# Designing a minibinder against a YkuS family protein

The target is a YkuS family protein from a Bacillota bacterium.

Target sequence: MINTDVQPIIAVDDQISGVRRALEEMGYQVQDLSEGCEQAAAVVVSGMDDNLMGVQDRPTDAPVIRAAGRDIDEIVADVRRIVELRS

Starting binder sequence: SKRRKRRKELIKILKKIRKELIKSKNSKELLKIMKKLKKAYKEAPKEIRGGYGFYLNTYGANEKPLKDEDKDFIAKMTIENVDVLIKKLQ

Backbone model:
Amino acid sequence: MINTDVQPIIAVDDQISGVRRALEEMGYQVQDLSEGCEQAAAVVVSGMDDNLMGVQDRPTDAPVIRAAGRDIDEIVADVRRIVELRS
Amino acid sequence: SKRRKRRKELIKILKKIRKELIKSKNSKELLKIMKKLKKAYKEAPKEIRGGYGFYLNTYGANEKPLKDEDKDFIAKMTIENVDVLIKKLQ
Repeated sequence: MINTDVQPIIAVDDQISGVRRALEEMGYQVQDLSEGCEQAAAVVVSGMDDNLMGVQDRPTDAPVIRAAGRDIDEIVADVRRIVELRS
Repeated sequence: SKRRKRRKELIKILKKIRKELIKSKNSKELLKIMKKLKKAYKEAPKEIRGGYGFYLNTYGANEKPLKDEDKDFIAKMTIENVDVLIKKLQ
């Protein structure tokens, strides 16, 4: 159950439009990955963008969820599970 | 070169860890493997170490016990991170 006082921030690669909407409908705050991921509870990437994984010293240790080849529902379920594990 | 040799050795270590992750049977085994992965992760070049610390810090630092019901999910996520790291080292 998500705490209504503080909503987790999920950083999402701006190339993955459907995931943003789905996460917002669940009440998460969604941040474009290009703006940073320092405050994010999880990061969603396309899985085909090696540049993100090659970027040094990202400001967060947030877990990375890879979207490639996956349904939006599967990705969202992984995000929920990670947020629950962290809470 | 010395750099290429270190990368090849690290890849070998990561592939062994990957096999151990697949074969792990419970949370206790998974935690032991994740501690090995933490050591290997620190040997990777800084430019490719993004994002891998969460699972190792959360469970390796004893912030939250790993339950057997979560073992398969965490192992899956960890294997994916290992695969990305191996790809980047190649």

All structures and changes in binding described here are computed predictions, not laboratory measurements.

## Helix 3 and its neighbouring helices

Step 1 makes Y55F in the binder's helix 3, where the tyrosine rests against target P63. The change is predicted to boost binding, and this design becomes the current lead. The binder shifts, with F55 reaching target L85 as well as P63, while binder F54, V84 and K87 gain contacts with target D61, L52 and D49, respectively. Without its hydroxyl, the ring probably suits this nonpolar patch better.

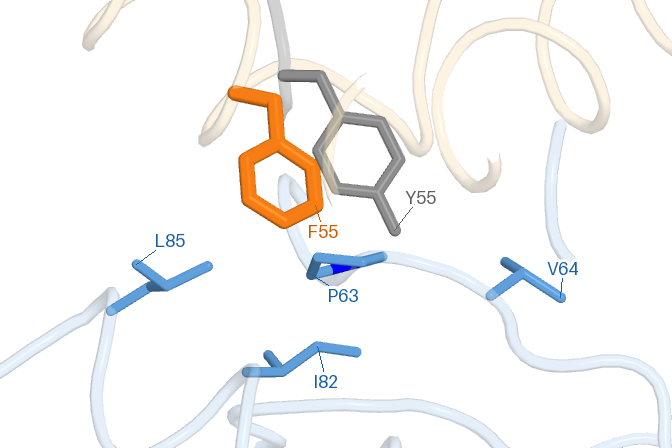
Y55F near target P63, V64, I82 and L85, with the old side chain gray, the new one orange and target residues blue. In every panel, a dashed line is a polar contact in that particular model; only those that persist from model to model count as bonds in the text.

Step 2 combines Y41F, F54R and E69I. Binder Y41 grazes target Q56, and E69 has a backbone hydrogen bond to target R81. Binder F54 lies against target D61, L85 and R86 and bonds to D61 backbone to backbone. Predicted affinity decreases sharply, and the lead stands. The binder cannot be placed reliably, so its contacts are unknown. An arginine beside target R86 may be repelled, but any of the changes could contribute.

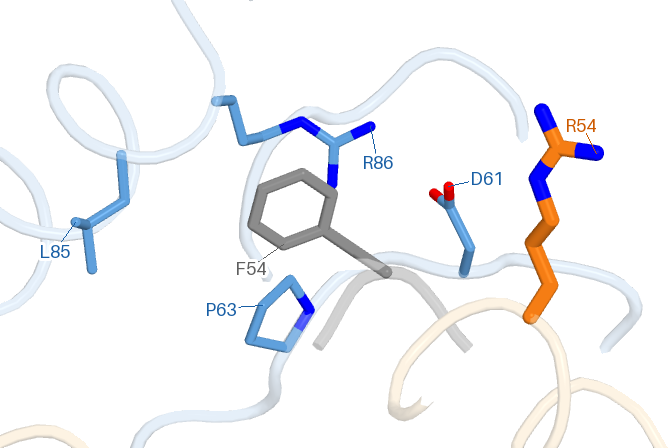
F54R laid onto the earlier pose, with target D61, P63, L85 and R86.

## Helix 4 and the nearby loops

Step 3 tries K76R in helix 4, where the lysine forms a salt bridge with target D78 and sits near the positive charge of target R70. The modelled interface improves, and R76 is carried forward. It has the same neighbours, while binder K87 loses its contact and salt bridge with target D49. Arginine's broad charged group may pair better with aspartate, though the contacts do not explain the gain.

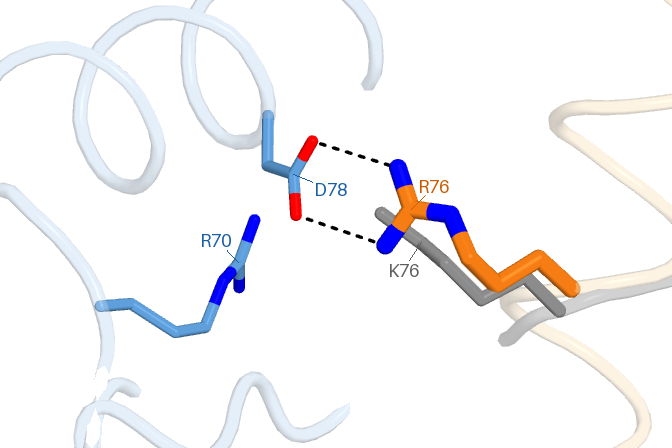
K76R with target R70 and D78.

Step 4 brings G51S in a loop together with M77I and V84I in helix 4. Binder G51 brushes target T60, D61 and A62; M77 skims target P63, V64, I65, D78 and I82; and V84 leans on target V64. The result is expected to be a stronger binder, and all three changes join the lead. S51 and I77 make only faint contact, whereas I84 spans target L52, Q56 and V64. Binder Y52 loses a backbone bond to target A62, and F55 leaves target R86. Better filling by the larger I84 is a plausible reason for the gain, but it is not isolated.

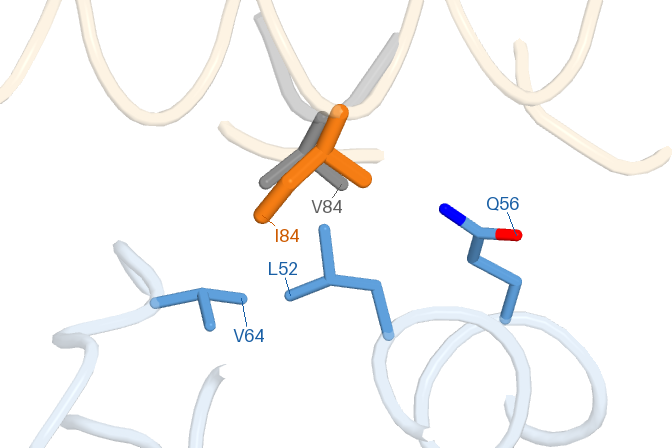
V84I with target L52, Q56 and V64.

Step 5 makes P65Y, R76K and I84V. Binder P65, in a loop, has no lasting target contact; R76 pairs with target D78, and I84 covers target L52, Q56 and V64. The modelled interface deteriorates severely, so the changes are dropped. No dependable arrangement emerges. Earlier leads accommodate K76 and V84, which casts suspicion on P65Y: the rigid proline may shape the loop. The two reversions could add to the loss.

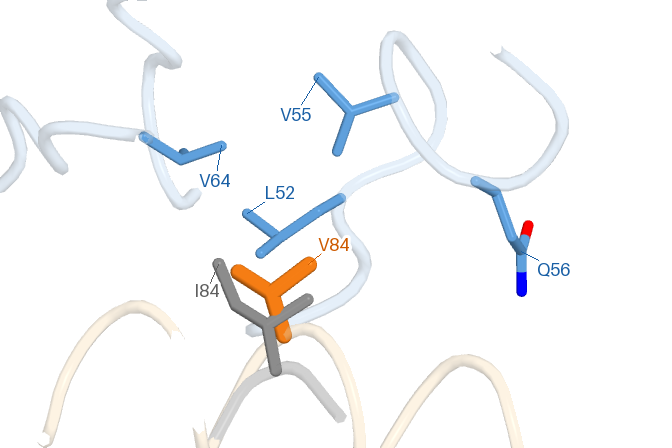
I84V with target L52, V55, Q56 and V64.

Step 6 combines F54E, I77R and N81I. Binder F54 bonds to the backbone of target D61 and touches R86, I77 grazes target P63 and D78, and N81 hydrogen-bonds to the backbone of target V64. The set is predicted to diminish binding greatly and is not kept. The complex is too uncertain to read. Possible causes include a negative charge beside target D61 and isoleucine's inability to replace the side-chain hydrogen bond.

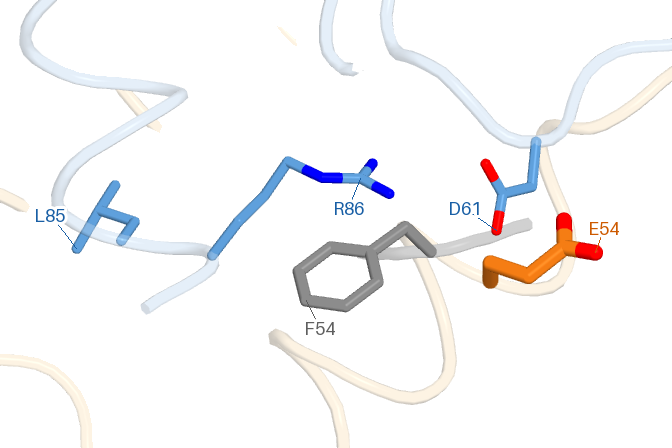
F54E laid onto the earlier pose, with target D61, L85 and R86.

Step 7 introduces E80P in helix 4, where the glutamate only skims target V64 and R66. Predicted affinity decreases steeply, and E80 stays. No binding geometry can be trusted. Proline lacks the amide hydrogen that a helix needs, so it probably distorts the segment carrying much of the interface.

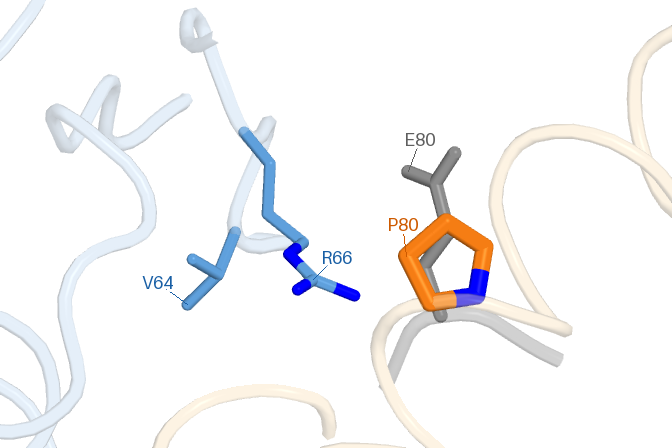
E80P with target V64 and R66.

Step 8 tests E69W early in helix 4, at the residue with a backbone hydrogen bond to target R81. This variant is expected to be a weaker binder and is set aside. W69 finds no stable partner, binder F55 loses target I82, and binder I74 loses target L85. The bulky ring may disturb how the helix sits while offering nothing in return.

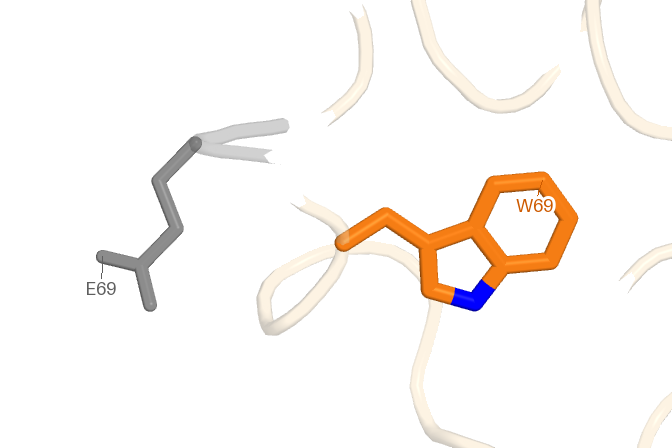
E69W, with the old binder laid onto the new pose and no target residue near enough to draw.

## The aromatic residues facing the target's loop and last helix

Step 9 makes Y52H, F55V and D70Q. Binder Y52 rests on target P63, F55 nestles among target P63, I82 and L85, and D70 forms a salt bridge with target R81. The modelled interface deteriorates greatly, leaving the lead unchanged. In a shifted pose, H52 has no lasting contact, V55 merely brushes target D61, and Q70 lies against target L85. The backbone bonds to target D61 and R81 disappear. Less nonpolar surface and the lost charge pair probably both matter.

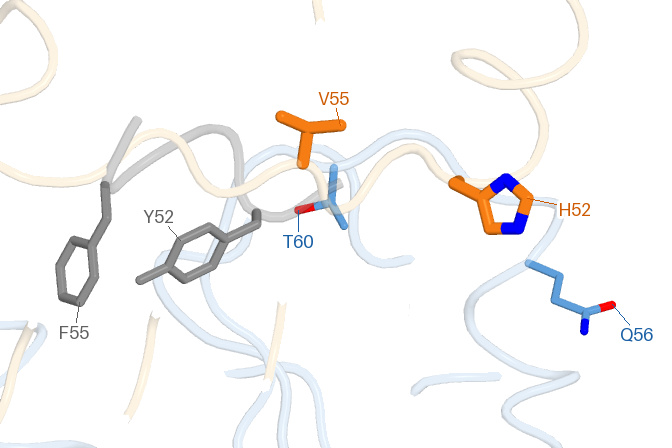
Y52H and F55V with target Q56 and T60, the old binder laid onto the new pose.

Step 10 combines F54H, K64Y and K87S. Binder F54 touches target D61 and R86, loop residue K64 hydrogen-bonds to the backbone of target L85, and K87 grazes target D49, L52 and M53. The design is expected to be a much weaker binder and is discarded. The binder moves: H54 meets target T60 and D61, Y64 only brushes target R86, and S87 has no steady partner. Losing the phenyl ring or the lysine's hydrogen bond could explain this.

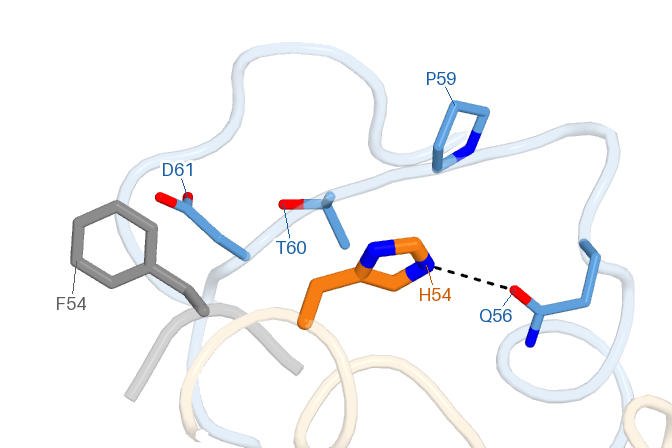
F54H with target Q56, P59, T60 and D61, the old binder laid onto the new pose.

Step 11 makes F55Y alone, adding a hydroxyl to the ring that contacts target P63, I82 and L85. Predicted affinity decreases, so F55 remains. The pose shifts and Y55 only grazes target D61. Binder Y59 reaches target L85, but G53 and F54 lose their backbone bonds to target D61. Together with step 1, this suggests that the patch disfavors a polar tip on the ring.

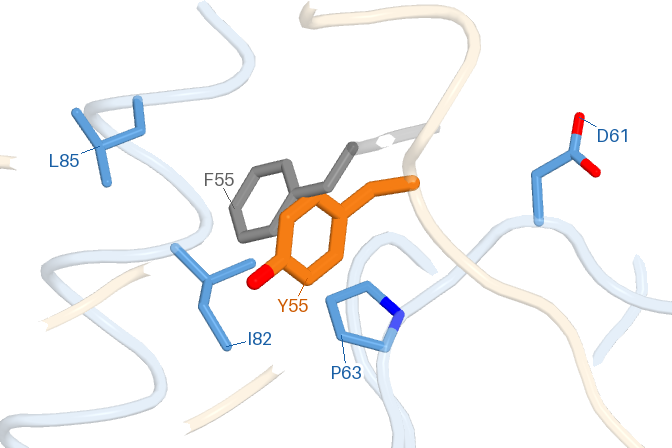
F55Y with target D61, P63, I82 and L85.

Step 12 joins F54R, F73D and K87L. Binder F73, in helix 4, sits against target D78, R81, I82 and L85; F54 touches target D61 and R86; and K87 skims target D49, L52 and M53. The combination is predicted to diminish binding severely and is dropped. In the altered pose, R54 forms a salt bridge with target D61 but lies near R86, while D73 pairs with target R81 but lies near D78. Binder L87 grazes target Q56. Each new charge thus meets a like charge too, and the salt bridges probably cannot replace the aromatic packing.

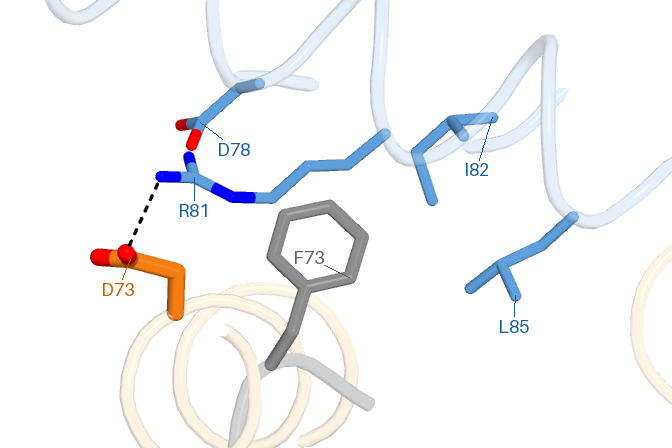
F73D with target D78, R81, I82 and L85.

## Along the binding face of helix 4

Step 13 tries N81D, where the asparagine touches target V64 and hydrogen-bonds to its backbone. Predicted affinity is about the same, and the lead keeps N81. The binder shifts and D81 forms a salt bridge with target R66. Elsewhere, binder F54 gains target P63 and L85, while F55 loses target I82. The gains and losses appear to cancel.

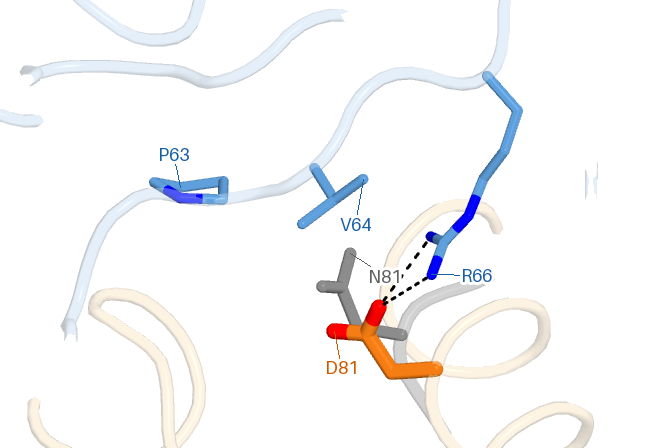
N81D with target P63, V64 and R66.

Step 14 makes F54A, E69N and F73L. Binder F54 contacts target D61 and R86, E69 has its backbone bond to target R81, and F73 covers target D78, R81, I82 and L85. The modelled interface deteriorates drastically, and the lead stands. No reliable placement is found. Shrinking both rings at once may remove too much buried surface, although E69N could also contribute.

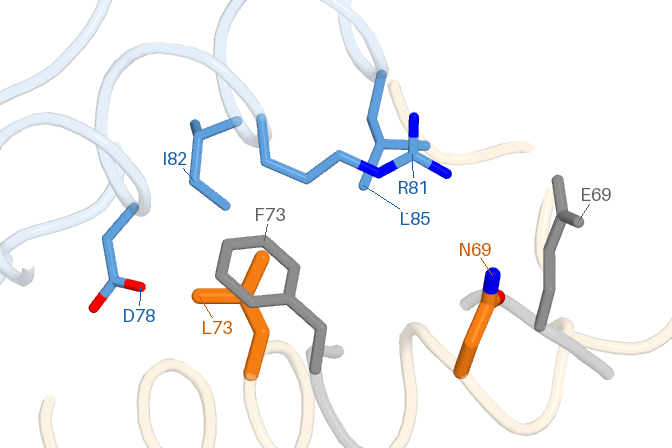
F73L and E69N with target D78, R81, I82 and L85.

Step 15 pairs F73L with I77H and E80L. Binder F73 again starts against target D78, R81, I82 and L85, while I77 lightly touches target P63 and D78, and E80 skims target V64 and R66. The variant is expected to be a weaker binder and is not kept. L73 no longer reaches target L85. H77 touches target I65 and hydrogen-bonds to target D78 and the V64 backbone, and L80 meets target L52 and R66. These additions apparently fail to offset the smaller residue at 73 and the lost backbone bonds of binder G53 and E69.

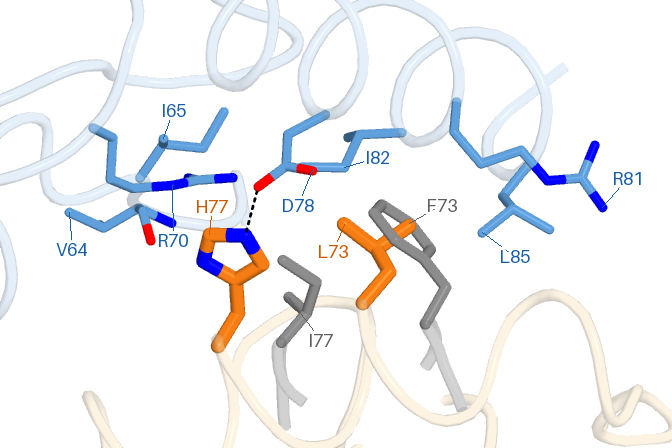
F73L and I77H with target V64, I65, D78, R81, I82 and L85.

Step 16 tests K88L near the end of helix 4, where the lysine lies against target Q56. The modelled interface is essentially unchanged, and K88 stays. L88 also contacts target Q56, while binder I84 gains target R66 and F55 loses target I82. The contact at 88 probably relies more on the carbon chain than on charge.

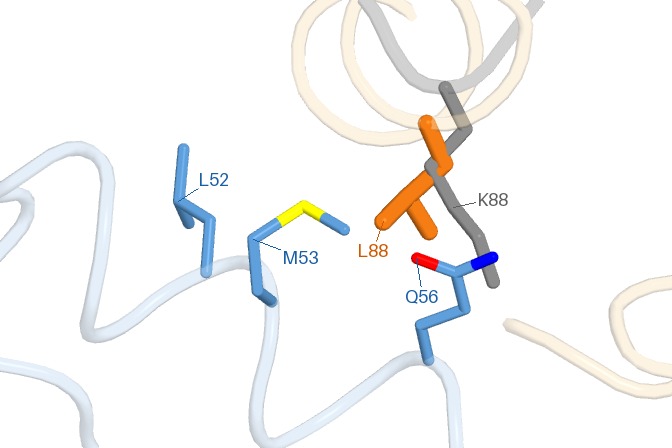
K88L with target L52, M53 and Q56.

## The whole interface

The best design is the lead from step 4, carrying G51S, Y55F, K76R, M77I and V84I. It is expected to be a much stronger binder than the starting design, and its interface is predicted with confidence.

Final binder sequence: SKRRKRRKELIKILKKIRKELIKSKNSKELLKIMKKLKKAYKEAPKEIRGSYGFFLNTYGANEKPLKDEDKDFIARITIENVDILIKKLQ

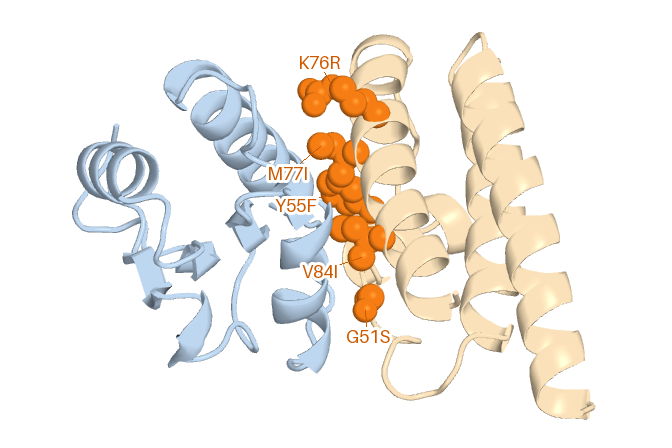
The final complex, with the target pale blue, the binder pale orange and side chains that differ from the start as orange spheres.

The predictions favor a binder that presents phenylalanines to the target's loop around P63 and its last helix. Binder F55, against target P63, I82 and L85, has the clearest support, outperforming tyrosine in both directions. F54, against target D61 and R86, and F73, against target D78, R81, I82 and L85, also seem important: every variant replacing either fares worse, although neither is changed alone. Isoleucine at binder 84 appears to suit target L52, Q56 and V64, with the same caveat.

Around this core, the favored design pairs binder R76 with target D78, where arginine does better than lysine, and binder D70 with target R81. It keeps hydrogen bonds involving the backbone between binder G53 and F54 and target D61, binder K64 and target L85, and binder E69 and target R81. Binder position 81 accepts asparagine or aspartate, and 88 accepts lysine or leucine. The predictions argue against proline within helix 4, tryptophan at 69, a hydroxyl on the ring at 55, and combinations that trade the aromatic core for small or charged side chains, even when new salt bridges form.